# Recognition of an H-NS-like protein by a helical minibinder

The target is a Burkholderiaceae protein containing a C-terminal domain like that of the DNA-binding protein H-NS. Its modelled binding site is elongated, running along a loop rich in valine, proline and alanine to a short strand and an arginine-bearing loop, with the target's helices nearby.

Target sequence: MPSLKELLARREALQQELEQARQQEADRTLREIVAKMREYKITLQEVVGTKAHVRMVPPAANAKYRDPATGATWSGRGRVPNWIADKNRDDFLIQPSLFRS

The binder has 93 residues and forms two long helices.

Starting sequence: HLSPGERERRLDELADRYNDLQHEALALQRQVFGAHGRRVAALSELLAMTPGSDEALAQALARAAREAKAQYLEFSRQFDAIHDQMVEVNRQI

Computed backbone of the complex, before any changes:
């Protein structure tokens, strides 16, 4: 009758074999995908979709200022952001006609 | 029920919270579309240059592509959570 120690060792070995088999199957599948991408000249960027689903950072409520370099906005309340500190705030003003109200 | 002084302090607190969330969201946006985009582009170039007979390199690129997609999805989830918090803070203002 195998000891508890022997049974635990057998379980660990089987778990390692299962993980290796899963990795091998995943690698086979990915190689097939890579081959089809080459055949049809599909880029990885098209597959991942990084350009197609960009969410925008929303503007601050009652935003008065905008950094054109990053799109950051500031209402004028609270701490002064670094991107507008020590600068002429008039250069960052949002035109009122860009917001309905 | 807030007094005028309490309301002004609350608005300042909400603005500070929004600004902190915005900073984090912009940093994640740069990670998703800057660093991750460069990684995806580099993997695509290596893939195009890899001969089909090089199975070891093809397997390495396949693992890298899997990891790049997983990382993109994780950063996208983090960005969406922060985005939802920013929308809620704006609603309270």

All structures and binding effects described here are computed, and only experiments could confirm them. Target residues are always labelled as such; all others belong to the binder.

In the starting design, which is the first running best, acidic side chains meet the target's arginines: E8 and D12 pair with target R77, D16 and D20 with target R79, and D80 and D84 with target R55. Y18, L26, F79, H83 and M86 cover the nonpolar stretch from target V57 to A60.

## The first helix against the target's strand and loops

A15Q+L26I greatly underperforms the starting design in silico. Q15 keeps alanine's contact with target R77 and adds a hydrogen bond to target S75, while I26 lies against target V57 and A72 as leucine does. The binder shifts, bringing K69 onto target V48. These contacts do not explain the loss, but they show that an added hydrogen bond is no guarantee of improvement.

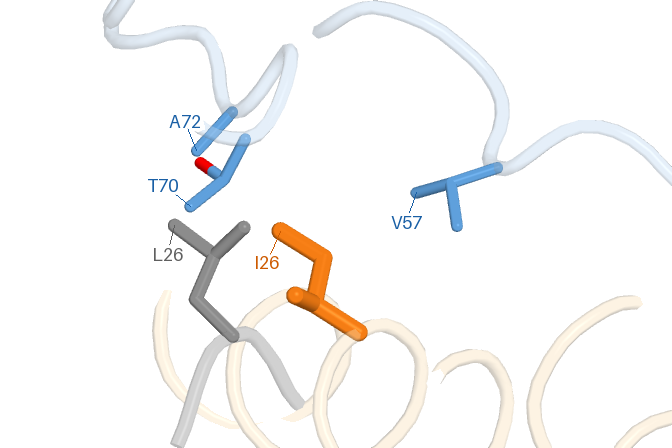
L26I beside target V57, T70 and A72, with the old side chain in gray, the new one in orange and target residues in blue. Dashes in these pictures mark polar contacts in a single prediction; some don't hold up in repeat predictions, and the text doesn't count them.

With Q22Y+A58D, predicted affinity falls steeply, and the binder cannot be placed reliably. Q22 rests on target A72 and T73 and hydrogen-bonds to both the backbone and side chain of the threonine, a fit that a bulky phenol probably cannot copy. A58, on the second helix, has no steady contact to lose, although the new charge may also contribute.

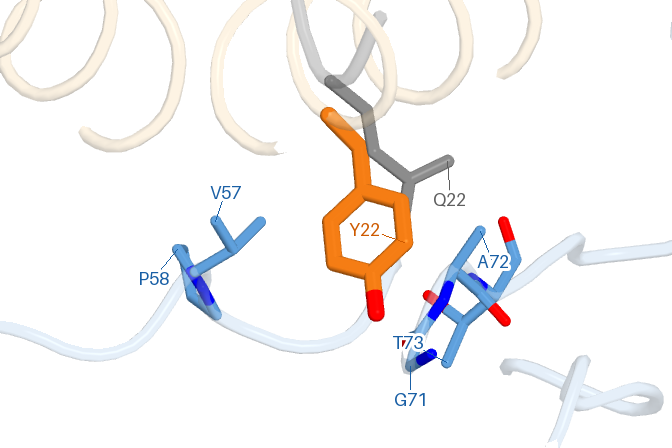
Q22Y overlaid on the earlier pose, near target V57, P58, A72 and T73.

Y18F+S44I is expected to be a much weaker binder. Without the hydroxyl, F18 still covers target P59 and A60 but loses the hydrogen bonds to the target backbone from P58 to A60. I44 only grazes target L30, where serine has no steady partner. The pose moves, and F79 and D80 lose their hold on target R55. Either change could be responsible.

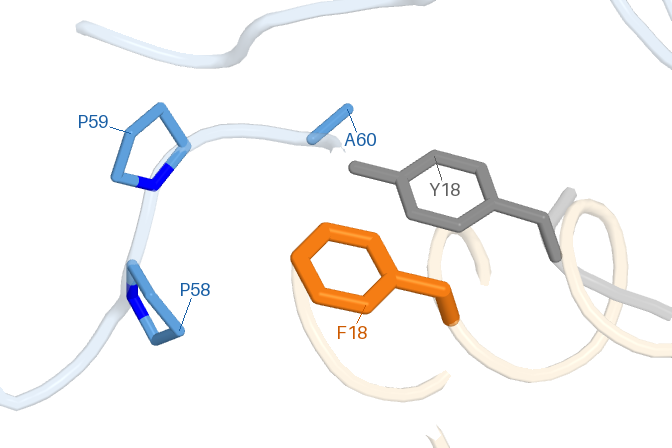
Y18F beside target P58, P59 and A60, with the old binder overlaid on the new pose.

The modelled interaction gets far weaker with D16N+Q29A, leaving no dependable pose. D16 forms a salt bridge and a backbone hydrogen bond with target R79, and a neutral amide cannot supply the charge. Q29 only brushes target V54, R55 and V57, but a light contact does not establish that it is dispensable.

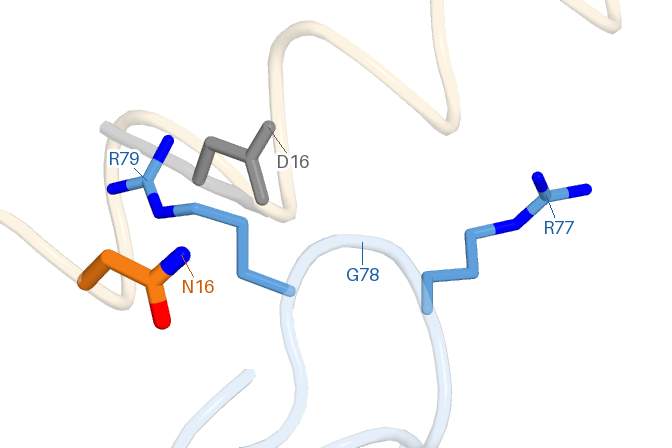
D16N overlaid on the earlier pose, beside target R77, G78 and R79.

E8R+A15P is expected to reduce affinity sharply, and its position on the target is uncertain. E8R replaces a salt-bridge partner of target R77 with a like charge. A15P puts proline, which lacks a backbone amide hydrogen, inside the helix where it meets the same arginine. Distortion of that helix is a plausible cause.

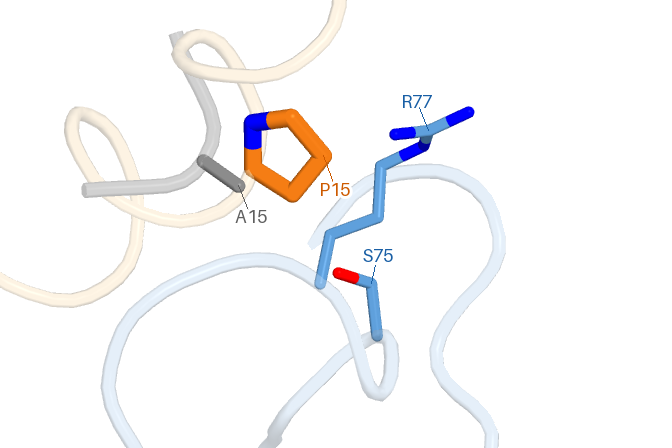
A15P placed on the earlier pose, near target S75 and R77.

A15K+D20E underperforms by a wide margin in silico, again without a settled pose. Lysine puts a long cation where alanine touches target R77, and glutamate lengthens the acid that pairs with target R79. Glutamine, proline and lysine at position 15 all accompany large losses, suggesting a preference for a small, helix-forming residue, though none is tested alone.

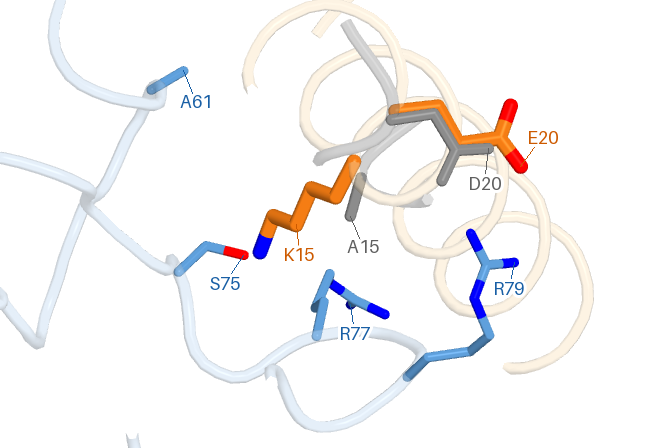
A15K+D20E placed on the earlier pose, with target A61, S75, R77 and R79.

## Charged contacts and their surroundings

E8K+R66M leaves predicted affinity about the same. K8 gives up the salt bridge and scarcely reaches target R77. On the second helix, M66 brushes target V48, whereas arginine has no steady contact in this pose. The bridge from E8 seems expendable, perhaps because D12 also serves target R77.

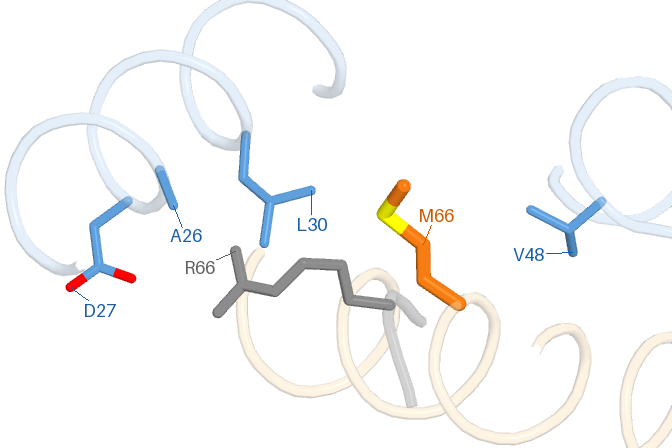
R66M with target A26, D27, L30 and V48.

Predicted affinity falls with E8M+A25I. M8 trades the salt bridge for a hydrogen bond from its own backbone to target R77, and I25 turns a marginal contact with target V57 into real packing. As the binder shifts, H36, L46 and L47 reach target A52, V34 and M37, respectively, while D80 stops packing against target R55. The added nonpolar contact apparently does not repay the rearrangement.

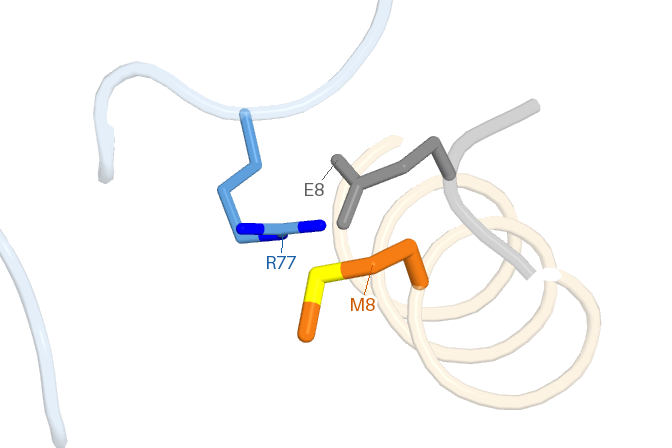
E8M beside target R77.

The candidate D80N+N90Y is expected to be a far weaker binder, and no reliable complex emerges. N80 removes a charge that pairs with target R55. Y90 replaces a compact amide that hydrogen-bonds to the backbone of target P59 and A61. Either change could loosen the second helix's grip on the long loop.

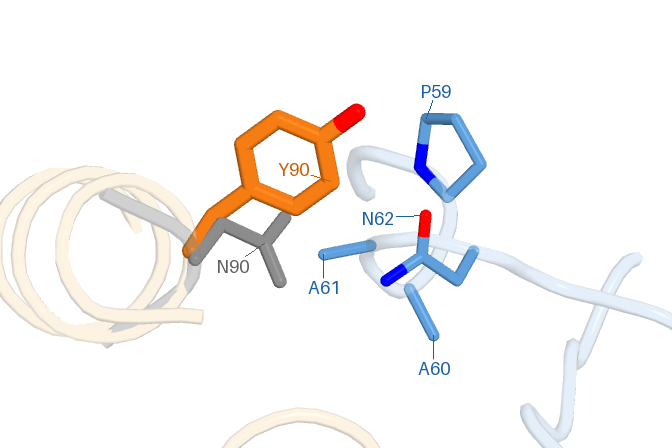
N90Y overlaid on the earlier pose, beside target P59, A60, A61 and N62.

N19W+A58Y underperforms in silico. N19 only skims target T73, W74, R77 and R79, whereas tryptophan settles on target P81. Y58 reaches target R31 from a previously unengaged position. The pose changes, adding contacts with target M37, R38 and A52 but costing D80 its packing on target R55. The large rings may find their partners at the expense of the overall fit.

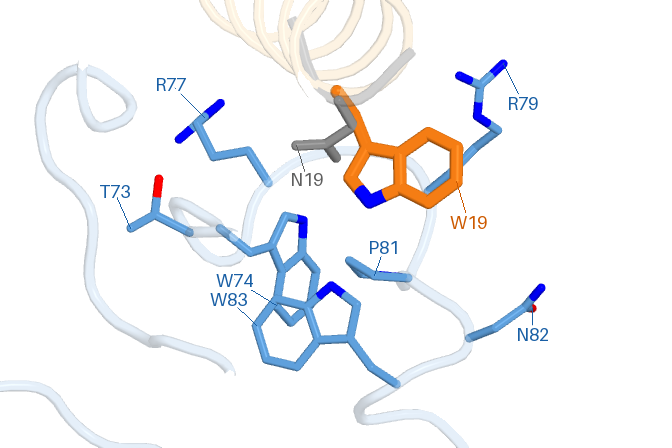
N19W among target T73, W74, R77, R79 and P81.

## Packing along the target's long loop

With Q29L+V40A, the modelled interaction gets much weaker and the pose becomes uncertain. Both original residues make only glancing contacts, Q29 with target V54, R55 and V57, and V40 with target L44, so the contacts offer little explanation. Still, both replacements of Q29 accompany large losses, which hints that its polar side chain matters.

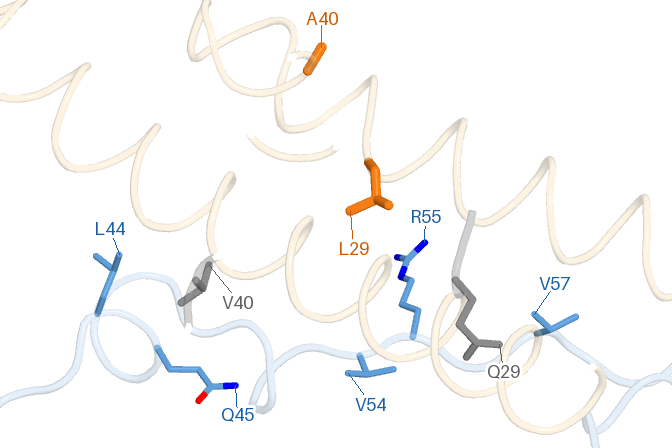
Q29L+V40A placed on the earlier pose, with target L44, V54, R55 and V57.

L11R+L26Y performs about as well as the running best in silico. R11 lies against target R77 as leucine does. Y26 retains target V57 and A72 and adds packing and a backbone hydrogen bond at target G71. In the shifted pose, Q29 and V32 meet target V54 and F33 meets target A52, but Y18 loses its hydrogen bond to target P59. Gains and losses may cancel, and the starting design stays.

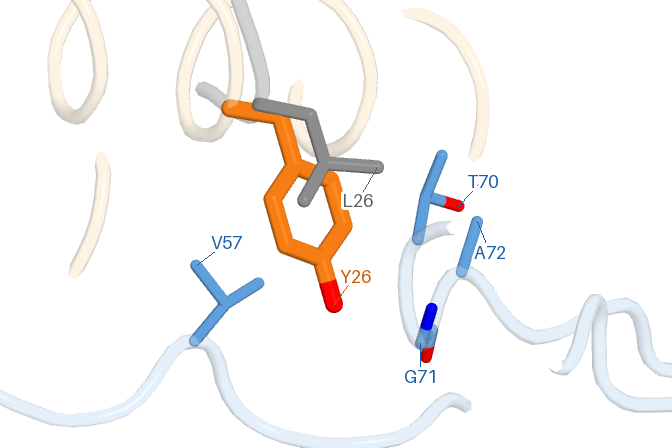
L26Y beside target V57, T70, G71 and A72.

Y18F+H83Y outperforms the starting design in silico and becomes the running best. F18 again forfeits its hydrogen bonds while covering target P59 and A60. Where histidine touches only target P58, Y83 also spans target R55, and an aromatic ring suits both proline and arginine surfaces. The pose adjusts, with L47 gaining target R38 and D80 keeping its salt bridge to target R55 but not its packing. Since Y18F also appears in a large loss, H83Y is the likelier source of the gain, though it is not isolated.

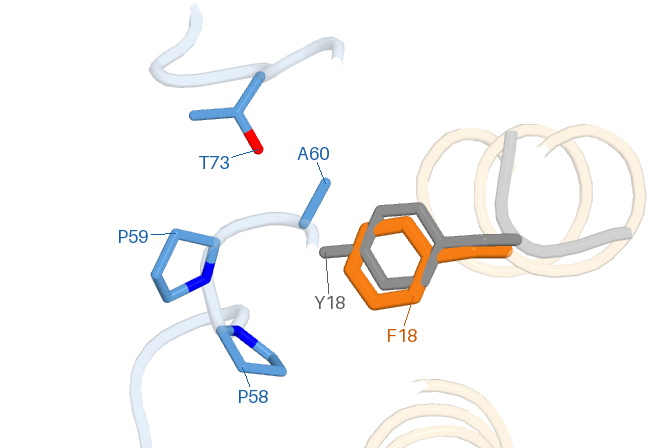
Y18F with target P58, P59, A60 and T73.

## The target's helices and the loop contacts

Predicted affinity holds steady with A62I+R66I, and neither change is kept. In the new running best, A62 touches target R31, while R66 pairs with target D27 and leans on target L30. The isoleucines together cover target A26, D27, L30 and R31, and L47 moves its packing from target R38 to L44. Broader nonpolar contact may offset the lost salt bridge.

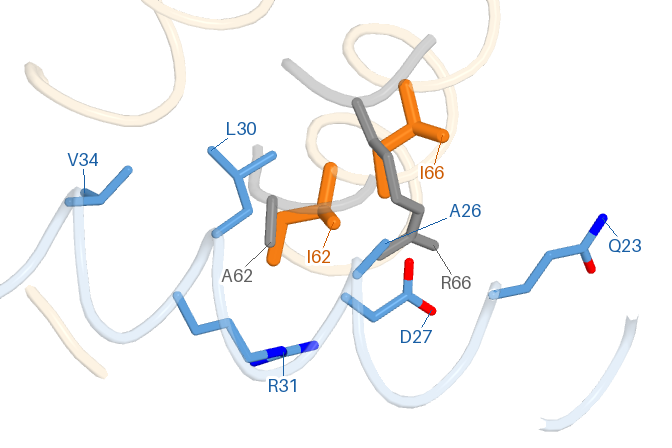
A62I+R66I facing target A26, D27, L30 and R31.

L11R+F18Y is expected to have little effect on affinity and is not carried forward. Y18 restores the hydrogen bonds to the target backbone from P58 to A60, and Q59, R63 and R66 gain contacts with target R31, D27 and Q23, respectively. R11 still touches target R77, but brings like charges close. Either the hydroxyl adds little, or repulsion masks its benefit.

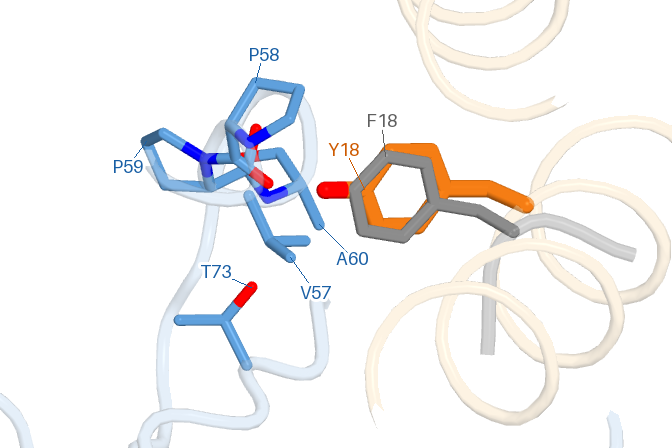
F18Y beside target V57, P58, P59 and A60.

With L43I+P51E, the modelled interaction is essentially unchanged, so the running best stands. I43 loses leucine's packing on target L44, and E51, in the loop between the binder's helices, loses proline's faint contact with target R38. The backbone hydrogen bond from L47 to that arginine also disappears. This end of the binder appears forgiving.

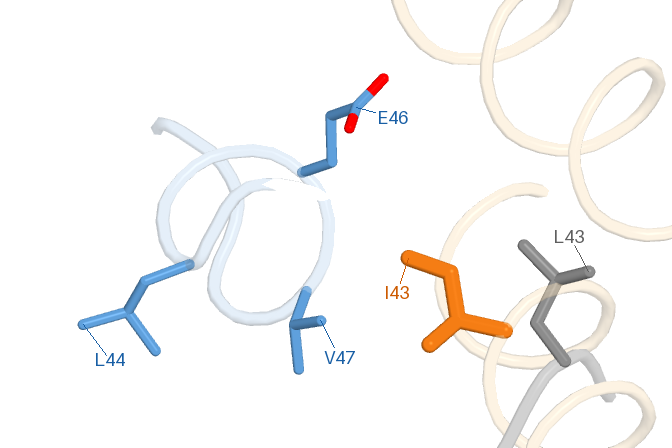
L43I near target L44, E46 and V47.

Predicted affinity rises with E55D+Q59N, which becomes the running best. Each change shortens a side chain by one methylene while keeping its functional group. D55 preserves the salt bridge to target R31, and N59 packs against and hydrogen-bonds to this arginine, which glutamine hardly touches. A58 also meets target R31, and R63 meets target D27. Shorter side chains may let the helices sit closer with less flexibility to lose, but the credit belongs to the pair.

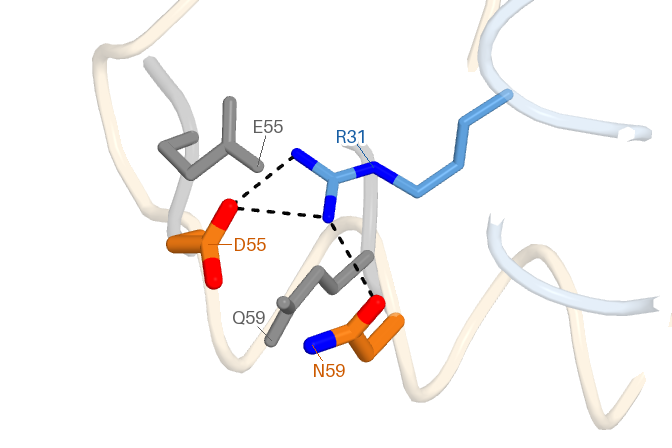
E55D+Q59N around target R31.

D16N+D80E roughly matches the running best in silico and is not adopted. N16 loses the salt bridge to target R79 but keeps the packing and backbone hydrogen bond. E80 maintains the bridge to target R55, and Q29 gains a hydrogen bond to that residue's backbone. Tolerance of D16N here points toward Q29A as the cause of the earlier loss, although the surrounding design differs.

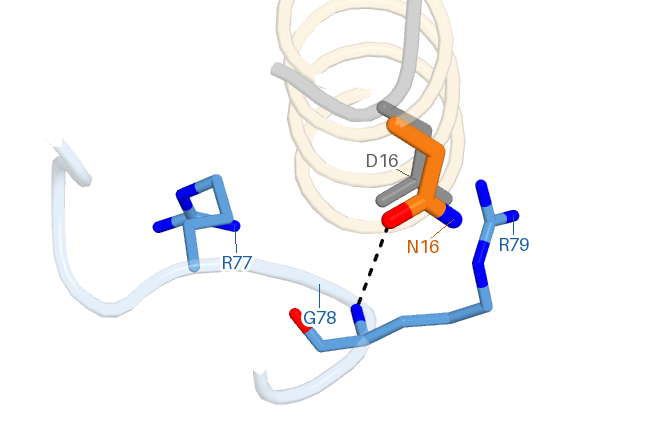
D16N beside target R77, G78 and R79.

## The interface as a whole

The best design overall carries Y18F+E55D+Q59N+H83Y. It is expected to be a stronger binder than the starting design, and its interface is modelled with confidence.

Final sequence: HLSPGERERRLDELADRFNDLQHEALALQRQVFGAHGRRVAALSELLAMTPGSDDALANALARAAREAKAQYLEFSRQFDAIYDQMVEVNRQI

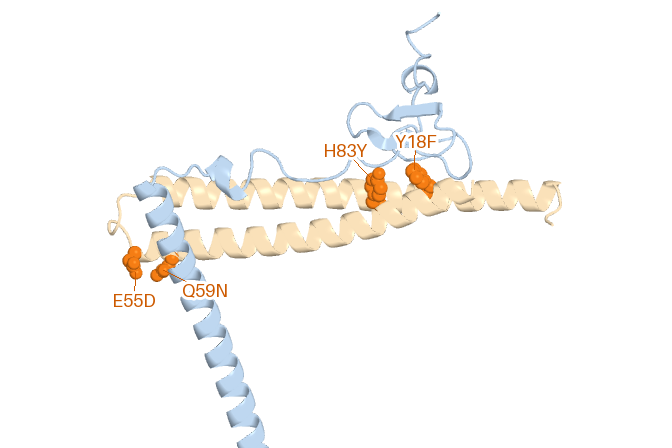
The whole final complex, with the target in pale blue, the binder in pale orange and the side chains that differ from the start as orange spheres.

The predictions favor a binder that offers acids to the target's arginines: D12, D16 and D20 toward target R77 and R79, acids at 80 and 84 toward target R55, and the short pair D55 and N59 toward target R31. The charge at 8 or 16 can be lost in some combinations without predicted cost.

Along the target's long loop and strand, they favor aromatic rings at 18, 79 and 83, particularly tyrosine at 83, with leucine or tyrosine at 26. The amides Q22 and N90 hold exposed target backbone and appear worth keeping, as do Q29 and the small A15.

They disfavor candidates that replace those four residues or add bulky rings at 19 and 58, although every change is judged alongside a partner. Extra contacts alone are a poor guide: the predicted gains come from conservative changes that improve the fit around target arginines the binder already reaches.